# A nanobody against a bacterial cytoplasmic protein

The site on this bacterial cytoplasmic protein posed a problem of mixed chemistry. Its helices and an adjoining loop presented methionine, leucine and phenylalanine side chains beside polar and charged ones, so a binder had to cover a greasy surface while accommodating neighbors that prefer water.

Target sequence: MEKKVALFAFNGDPMCFVHVLLNALDMQTRGYNVKLVIEGSATRLIKTLAEPGAMFGELYQKVKQAGLIDAVCQACSAKMGTLQDAEAQGLPLNREMSGHPSMGHYRDEGYEIITF

Starting nanobody: QVQLQESGGGLVQAGGSLRLSCAASGRTSNIIQTAWFRQTPGKEREFVAAIFSLAGITLYADSVKGRLTISRGNAKNTVSLQMNVLKPDDTAVYYCAAISIDDGEFSRYWGQGTQVTVSS

Co-folded model of the target and the binder:
Amino acid sequence: MEKKVALFAFNGDPMCFVHVLLNALDMQTRGYNVKLVIEGSATRLIKTLAEPGAMFGELYQKVKQAGLIDAVCQACSAKMGTLQDAEAQGLPLNREMSGHPSMGHYRDEGYEIITF
Amino acid sequence: QVQLQESGGGLVQAGGSLRLSCAASGRTSNIIQTAWFRQTPGKEREFVAAIFSLAGITLYADSVKGRLTISRGNAKNTVSLQMNVLKPDDTAVYYCAAISIDDGEFSRYWGQGTQVTVSS
Repeated sequence: MEKKVALFAFNGDPMCFVHVLLNALDMQTRGYNVKLVIEGSATRLIKTLAEPGAMFGELYQKVKQAGLIDAVCQACSAKMGTLQDAEAQGLPLNREMSGHPSMGHYRDEGYEIITF
Repeated sequence: QVQLQESGGGLVQAGGSLRLSCAASGRTSNIIQTAWFRQTPGKEREFVAAIFSLAGITLYADSVKGRLTISRGNAKNTVSLQMNVLKPDDTAVYYCAAISIDDGEFSRYWGQGTQVTVSS
């Protein structure tokens, strides 16, 4: 049976976020259906990881190119000043639950939720 | 706290192969990524490939995909770059780089570089 996981990254610490990116790719190679949701203060990393020469920038690009980023919190991106960066990168901004992605939506679709 | 030494560079004919090696010493258990970059005179260093300590994770620049392969080397604390079907455009100084974590902080270390020259 297909293993379905939604990884919710809230923490803006780059060390934490790098581990989320690594696990997303690892789970994908194991055949999981993986959705990454970028939330909270982690939304600020959208700007820094996209900069030329960014540490771990190549990892971030691989995750984007794999289509793993399913939602970016619109309200949090606005608060962290990265809304325009998310738009410029074509990231899927989500506002369905009072400006935020909904964990309940992913649960209803059969995803296990892991938060970081 | 991490030292990197590249080897395996040299002169090779177009279409040929080279194998680069990067040996790490010092606090190698803290390394989470080893990568290769390359640089031609007057240009910025260009990302080539990376390998993470987490199994199965490798990254490649589009320009080298399918021709270059990064892997763990046979010797302890080494990373290799197998370079096949080399082109004159691959001529550059190749640098090994590592990212380590110490006391919750990331640090990046660079080797001194090894010259690869591809003649037509």

All structures and binding outcomes were computed, and none was measured. Numbering runs sequentially along each chain and follows no antibody scheme. Mutated positions are the binder's, and target residues are marked as such. Each variant was built on the incumbent, the best design up to that point.

## The CDRs along the target's loop and helices

Mutating Q to E at position 33 changed a CDR1 residue with no steady target contact. Predicted binding showed a gain over the starting design, and E33 was carried forward. It only grazed target F56, while binder R108 came to rest against target M55. The benefit may have been indirect, through the positioning of CDR3.

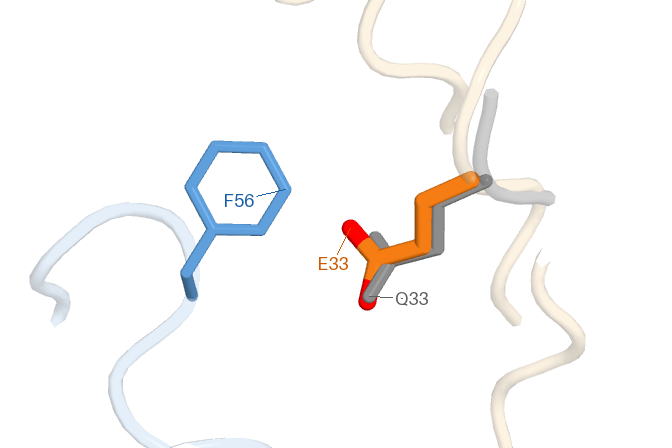
Q to E at position 33 near target F56, with the old side chain gray, the new one orange and target residues blue. Here and below, any dashes link polar atoms that lie close in one sampled model; some don't hold up in repeat predictions, and the text doesn't count them.

The next variant combined I to E at position 99 with S to L at position 107, both in CDR3. I99 had lain against target M55 and F56, and S107 had brushed target M55. Modelled affinity came out far behind the incumbent. No reliable binding arrangement emerged. Burying a carboxylate against nonpolar residues was a plausible cost, although L107 could also have contributed.

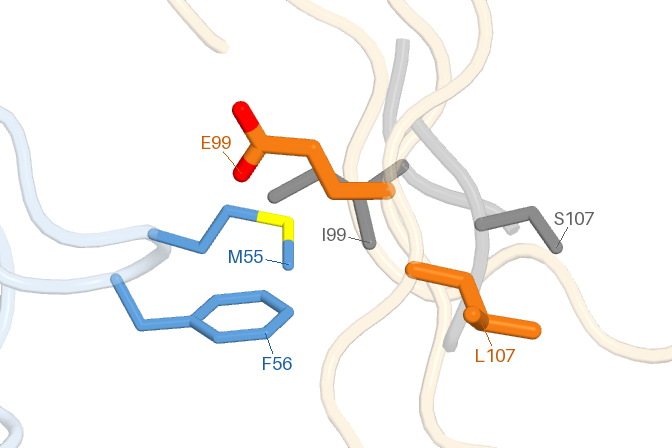
I to E at position 99 and S to L at position 107, with target M55 and F56.

L to W at position 54 was paired with I to L at position 99. L54, in CDR2, had touched target L22, and I99 had covered target M55 and F56. The prediction was a large setback. The complex could not be placed with confidence. Either the bulky indole or leucine's different branching might have spoiled the fit.

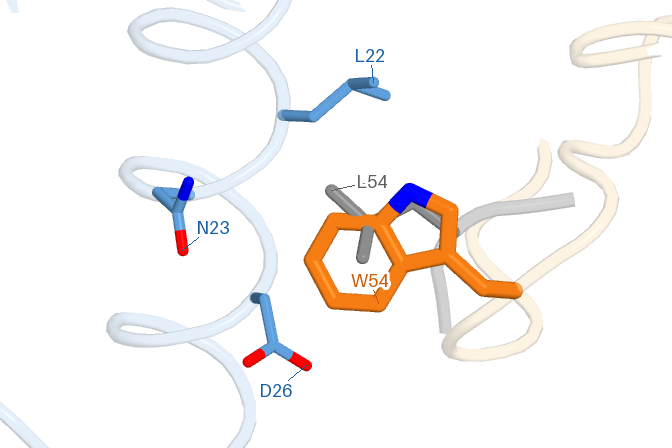
L to W at position 54, with target L22, N23 and D26.

I to V at position 57, in CDR2, came with S to G at position 107. I57 had contacted target L22 and L25, and S107 had skimmed target M55. Computed binding registered a loss relative to the incumbent. V57 kept both leucines, but G107 made no steady contact and binder R108 left target M55. Thinner coverage or a looser CDR3 may have been responsible.

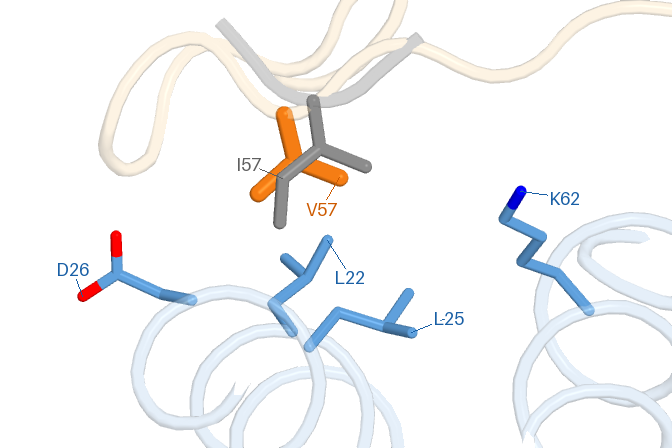
I to V at position 57, with target L22, L25, D26 and K62.

E to L at position 33 accompanied I to F at position 101, in CDR3. E33 had grazed target F56, and I101 had rested on target M15. Predicted affinity fell far behind the incumbent. The binding geometry was uncertain, leaving no contacts to explain why more hydrophobic bulk fared poorly.

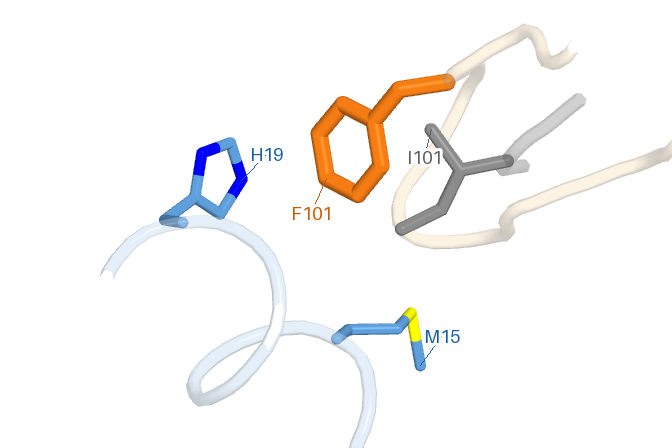
I to F at position 101, with target M15 and H19.

## CDR2 and the neighboring CDR3 contacts

F to A at position 52 removed a CDR2 ring that had bridged target L22, F56 and L59. In the model, this was a major setback. No dependable complex formed. Since the mutation stood alone, it suggested that a methyl group could not fill the ring's place on this nonpolar patch.

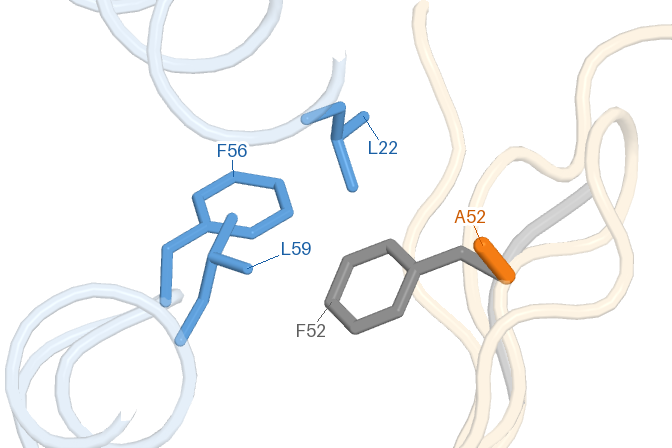
F to A at position 52, laid onto the earlier design's pose, with target L22, F56 and L59.

I to P at position 57 was combined with L to M at position 59, both in CDR2. I57 had met target L22 and L25, while binder L59 had lain against target E58, L59 and K62. Predicted binding showed a large loss. The variant had no well-defined placement. Proline may have distorted the backbone beside binder T58, which hydrogen-bonded to target K62, but methionine's share was unknown.

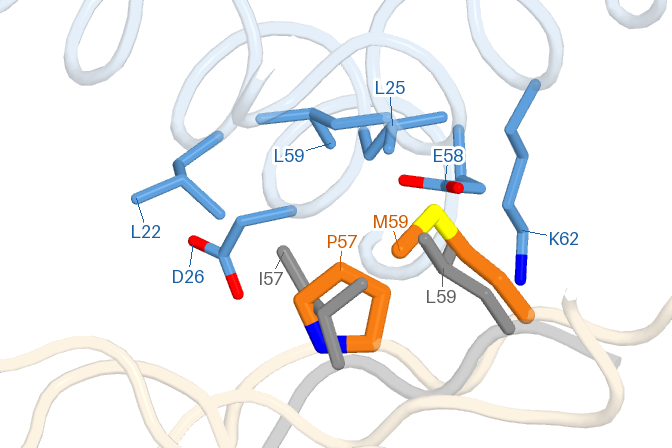
I to P at position 57 and L to M at position 59, with target L22, L25, E58, L59 and K62.

I to Q at position 99 came with G to Q at position 104, in CDR3. I99 had covered target M55 and F56, and G104 had just reached target M15. Expected affinity came out behind the incumbent. Both glutamines kept those contacts, but binder F52 slid from target L22 and F56 toward target E58. I57 also lost target L22, I32 picked it up, and E33 neared the like-charged target E58. This rearrangement probably made a poorer fit.

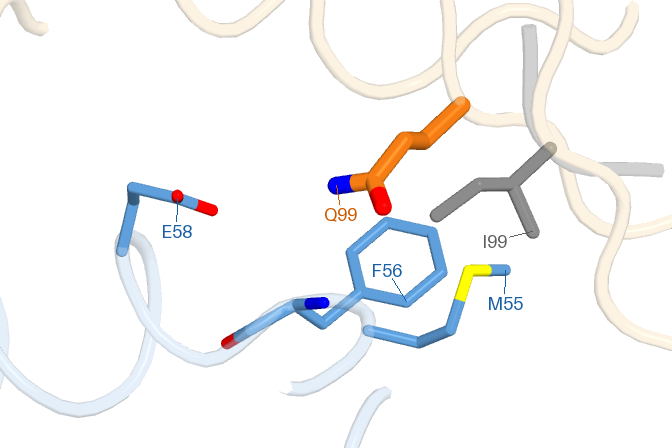
I to Q at position 99, with target M55, F56 and E58.

L to F at position 59 enlarged the side chain facing target E58, L59 and K62. The computed outcome was a severe setback. No trustworthy arrangement was found, possibly because a rigid ring was too large for this spot.

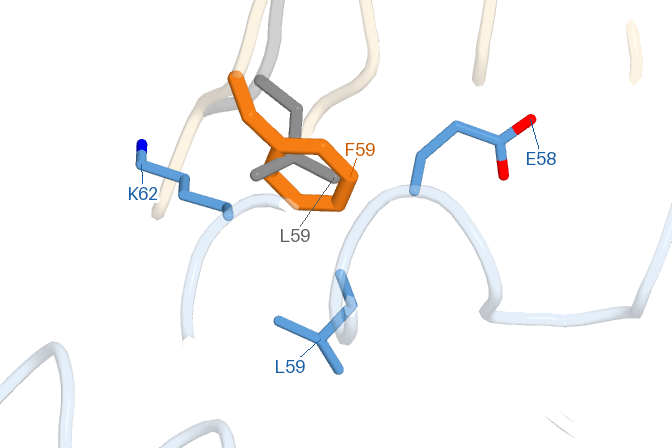
L to F at position 59, with target E58, L59 and K62.

L to Y at position 54 was paired with F to G at position 106. L54 had touched target L22, and F106, in CDR3, had spanned target P14, M15, M55 and F56. Predicted binding was roughly at parity, and the incumbent stayed. Y54 kept target L22 and added packing and a hydrogen bond with target N23, while G106 only brushed target M15 and M55. A gain at one position may have offset a loss at the other.

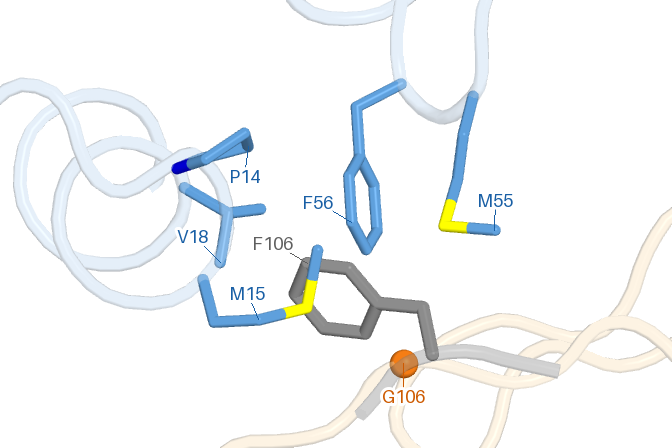
F to G at position 106, with target P14, M15, V18, M55 and F56.

I to V at position 99 accompanied R to E at position 108, in CDR3. Both old residues had contacted target M55, and I99 had also met target F56. Modelled affinity trailed the incumbent by a wide margin. The complex was left unresolved, so the effects of shortening one side chain and reversing the other's charge could not be separated.

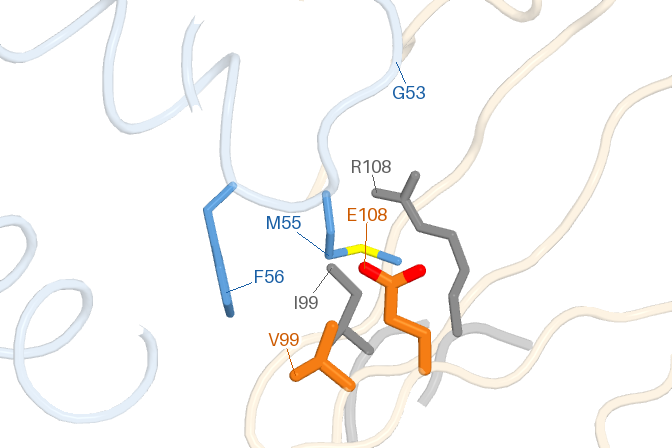
I to V at position 99 and R to E at position 108, with target G53, M55 and F56.

## The hydrophobic patch and its polar rim

F to Y at position 52 came with L to N at position 59. F52 had bridged target L22, F56 and L59, and binder L59 had faced target E58, L59 and K62. The prediction was an improvement, and both mutations entered the incumbent. Y52 held the two target leucines but not target F56. N59 hydrogen-bonded to the backbone of target E58 and stayed against target K62, although binder E33 now lay near target E58. A small amide plausibly suited this rim, but neither mutation was tested alone.

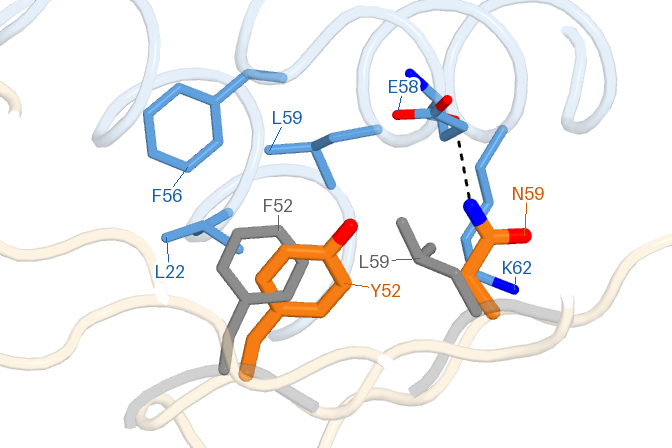
F to Y at position 52 and L to N at position 59, with target L22, F56, E58, L59 and K62.

I to N at position 57 was combined with I to P at position 101. In this incumbent, I57 had touched target L25 and D26, and I101 target M15. Computed binding showed a large loss. P101 still met target M15, but N57 only skimmed target L22, L25, D26 and T29. Weaker nonpolar packing was a likely cause, perhaps alongside proline's constraint on CDR3.

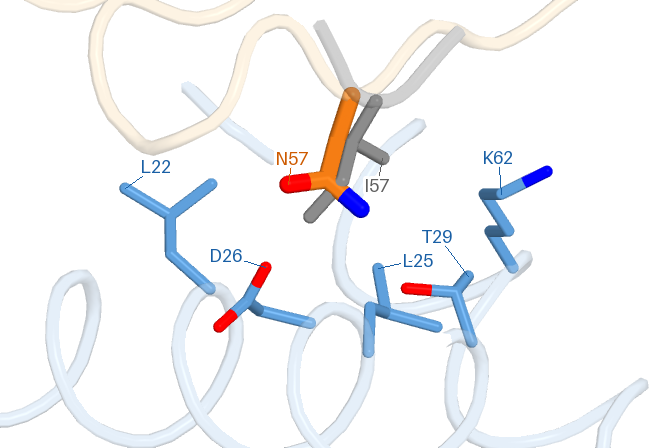
I to N at position 57, with target L22, L25, D26, T29 and K62.

I to W at position 32, in CDR1, was paired with S to V at position 107. I32 had contacted target F56, while S107 by then had no steady partner. Predicted affinity came out ahead, and both mutations were kept. W32 reached across target M15, V18, H19 and F56, whereas V107 lightly touched target M55. The indole's broader coverage was the likelier explanation, though its effect was not isolated.

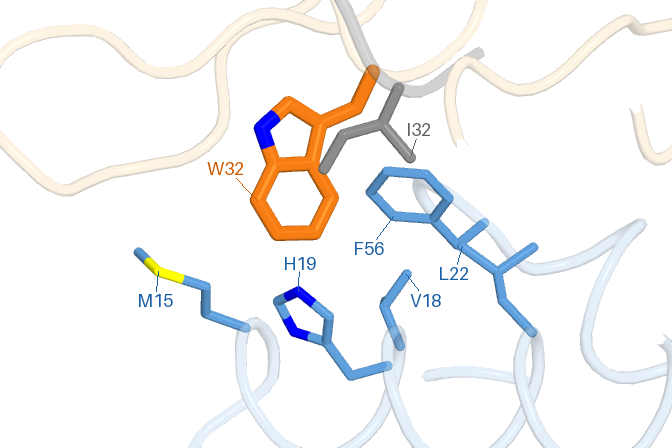
I to W at position 32, with target M15, V18, H19, L22 and F56.

G to R at position 104 altered a residue that by then lacked steady target contact. The modelled change was about neutral and was not adopted. Arginine found no stable partner either, and presumably remained in solvent.

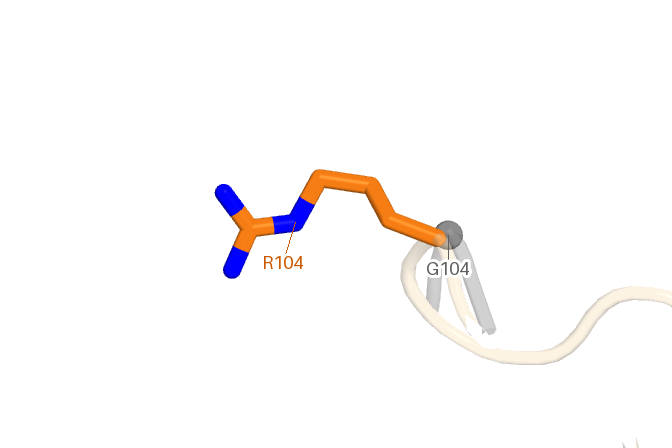
G to R at position 104, with no target residue close enough to be drawn.

E to Y at position 33 came with N to I at position 59. E33 had sat near the like-charged target E58, whose backbone N59 had hydrogen-bonded. Predicted binding suffered a large loss. Y33 formed a hydrogen bond to target E58, while I59 lay against target E58, L59 and K62 without the backbone bond. Losing that bond may have mattered, but leucine had also lacked it, so the contacts did not fully explain the drop.

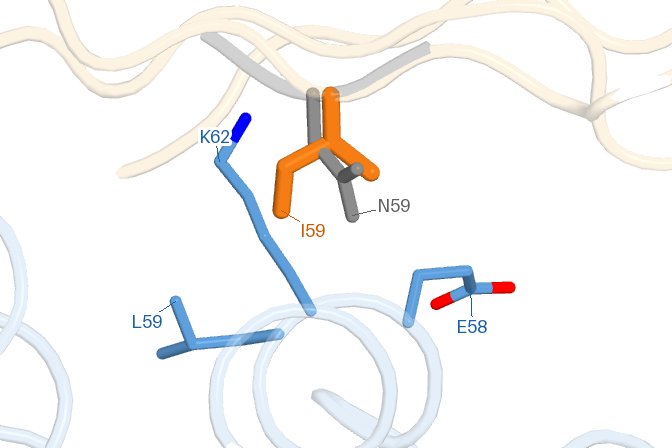
N to I at position 59, with target E58, L59 and K62.

E to D at position 33 shortened the acidic side chain near target E58. Expected affinity came out far behind the incumbent. No credible placement was obtained. With the charge unchanged, length or local backbone preference probably mattered, though the contacts did not show how.

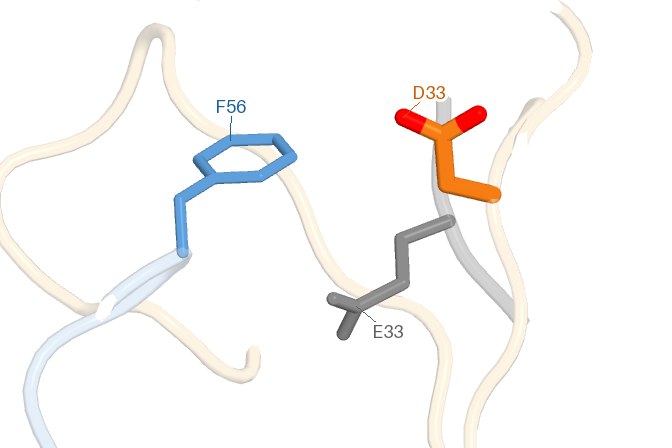
E to D at position 33, laid onto the earlier design's pose, with target F56.

## The whole interface

The best design carried W32, E33, Y52, N59 and V107. Its predicted binding was far better than the start's, and its interface was modelled with confidence.

Final sequence: QVQLQESGGGLVQAGGSLRLSCAASGRTSNIWETAWFRQTPGKEREFVAAIYSLAGITNYADSVKGRLTISRGNAKNTVSLQMNVLKPDDTAVYYCAAISIDDGEFVRYWGQGTQVTVSS

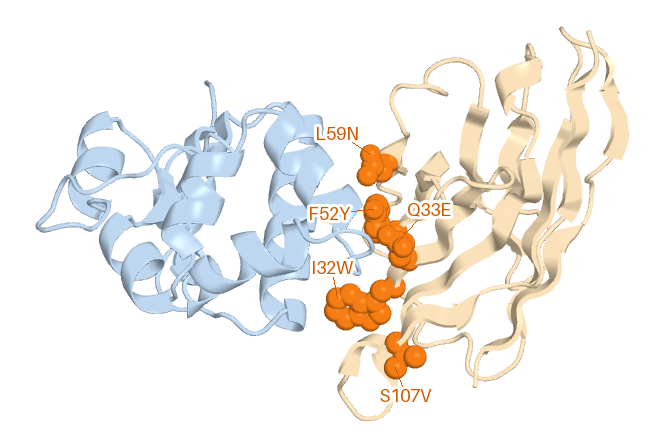
The final complex, with the target pale blue, the binder pale orange and side chains that differ from the start as orange spheres.

The predictions favored broad nonpolar coverage of target M15, L22, M55 and F56. Aromatics suited binder positions 32 and 52, with Y52 touching target F56 again in the final model. Isoleucine remained preferred at 57, 99 and 101, although every replacement there came with another mutation. L54 and F106 extended the coverage, but exchanging them together for tyrosine and glycine was tolerated.

At the rim, the predictions favored a small amide at 59 bonding to the backbone of target E58, beside T58's backbone bond to target K62. Framework F47 lay against target E58, and R108 met target M55 and the backbone of target G53. Glutamate was preferred at 33 despite the nearby like charge. The clearest things to avoid, each computed as a single mutation, were alanine at 52, phenylalanine at 59 and aspartate at 33.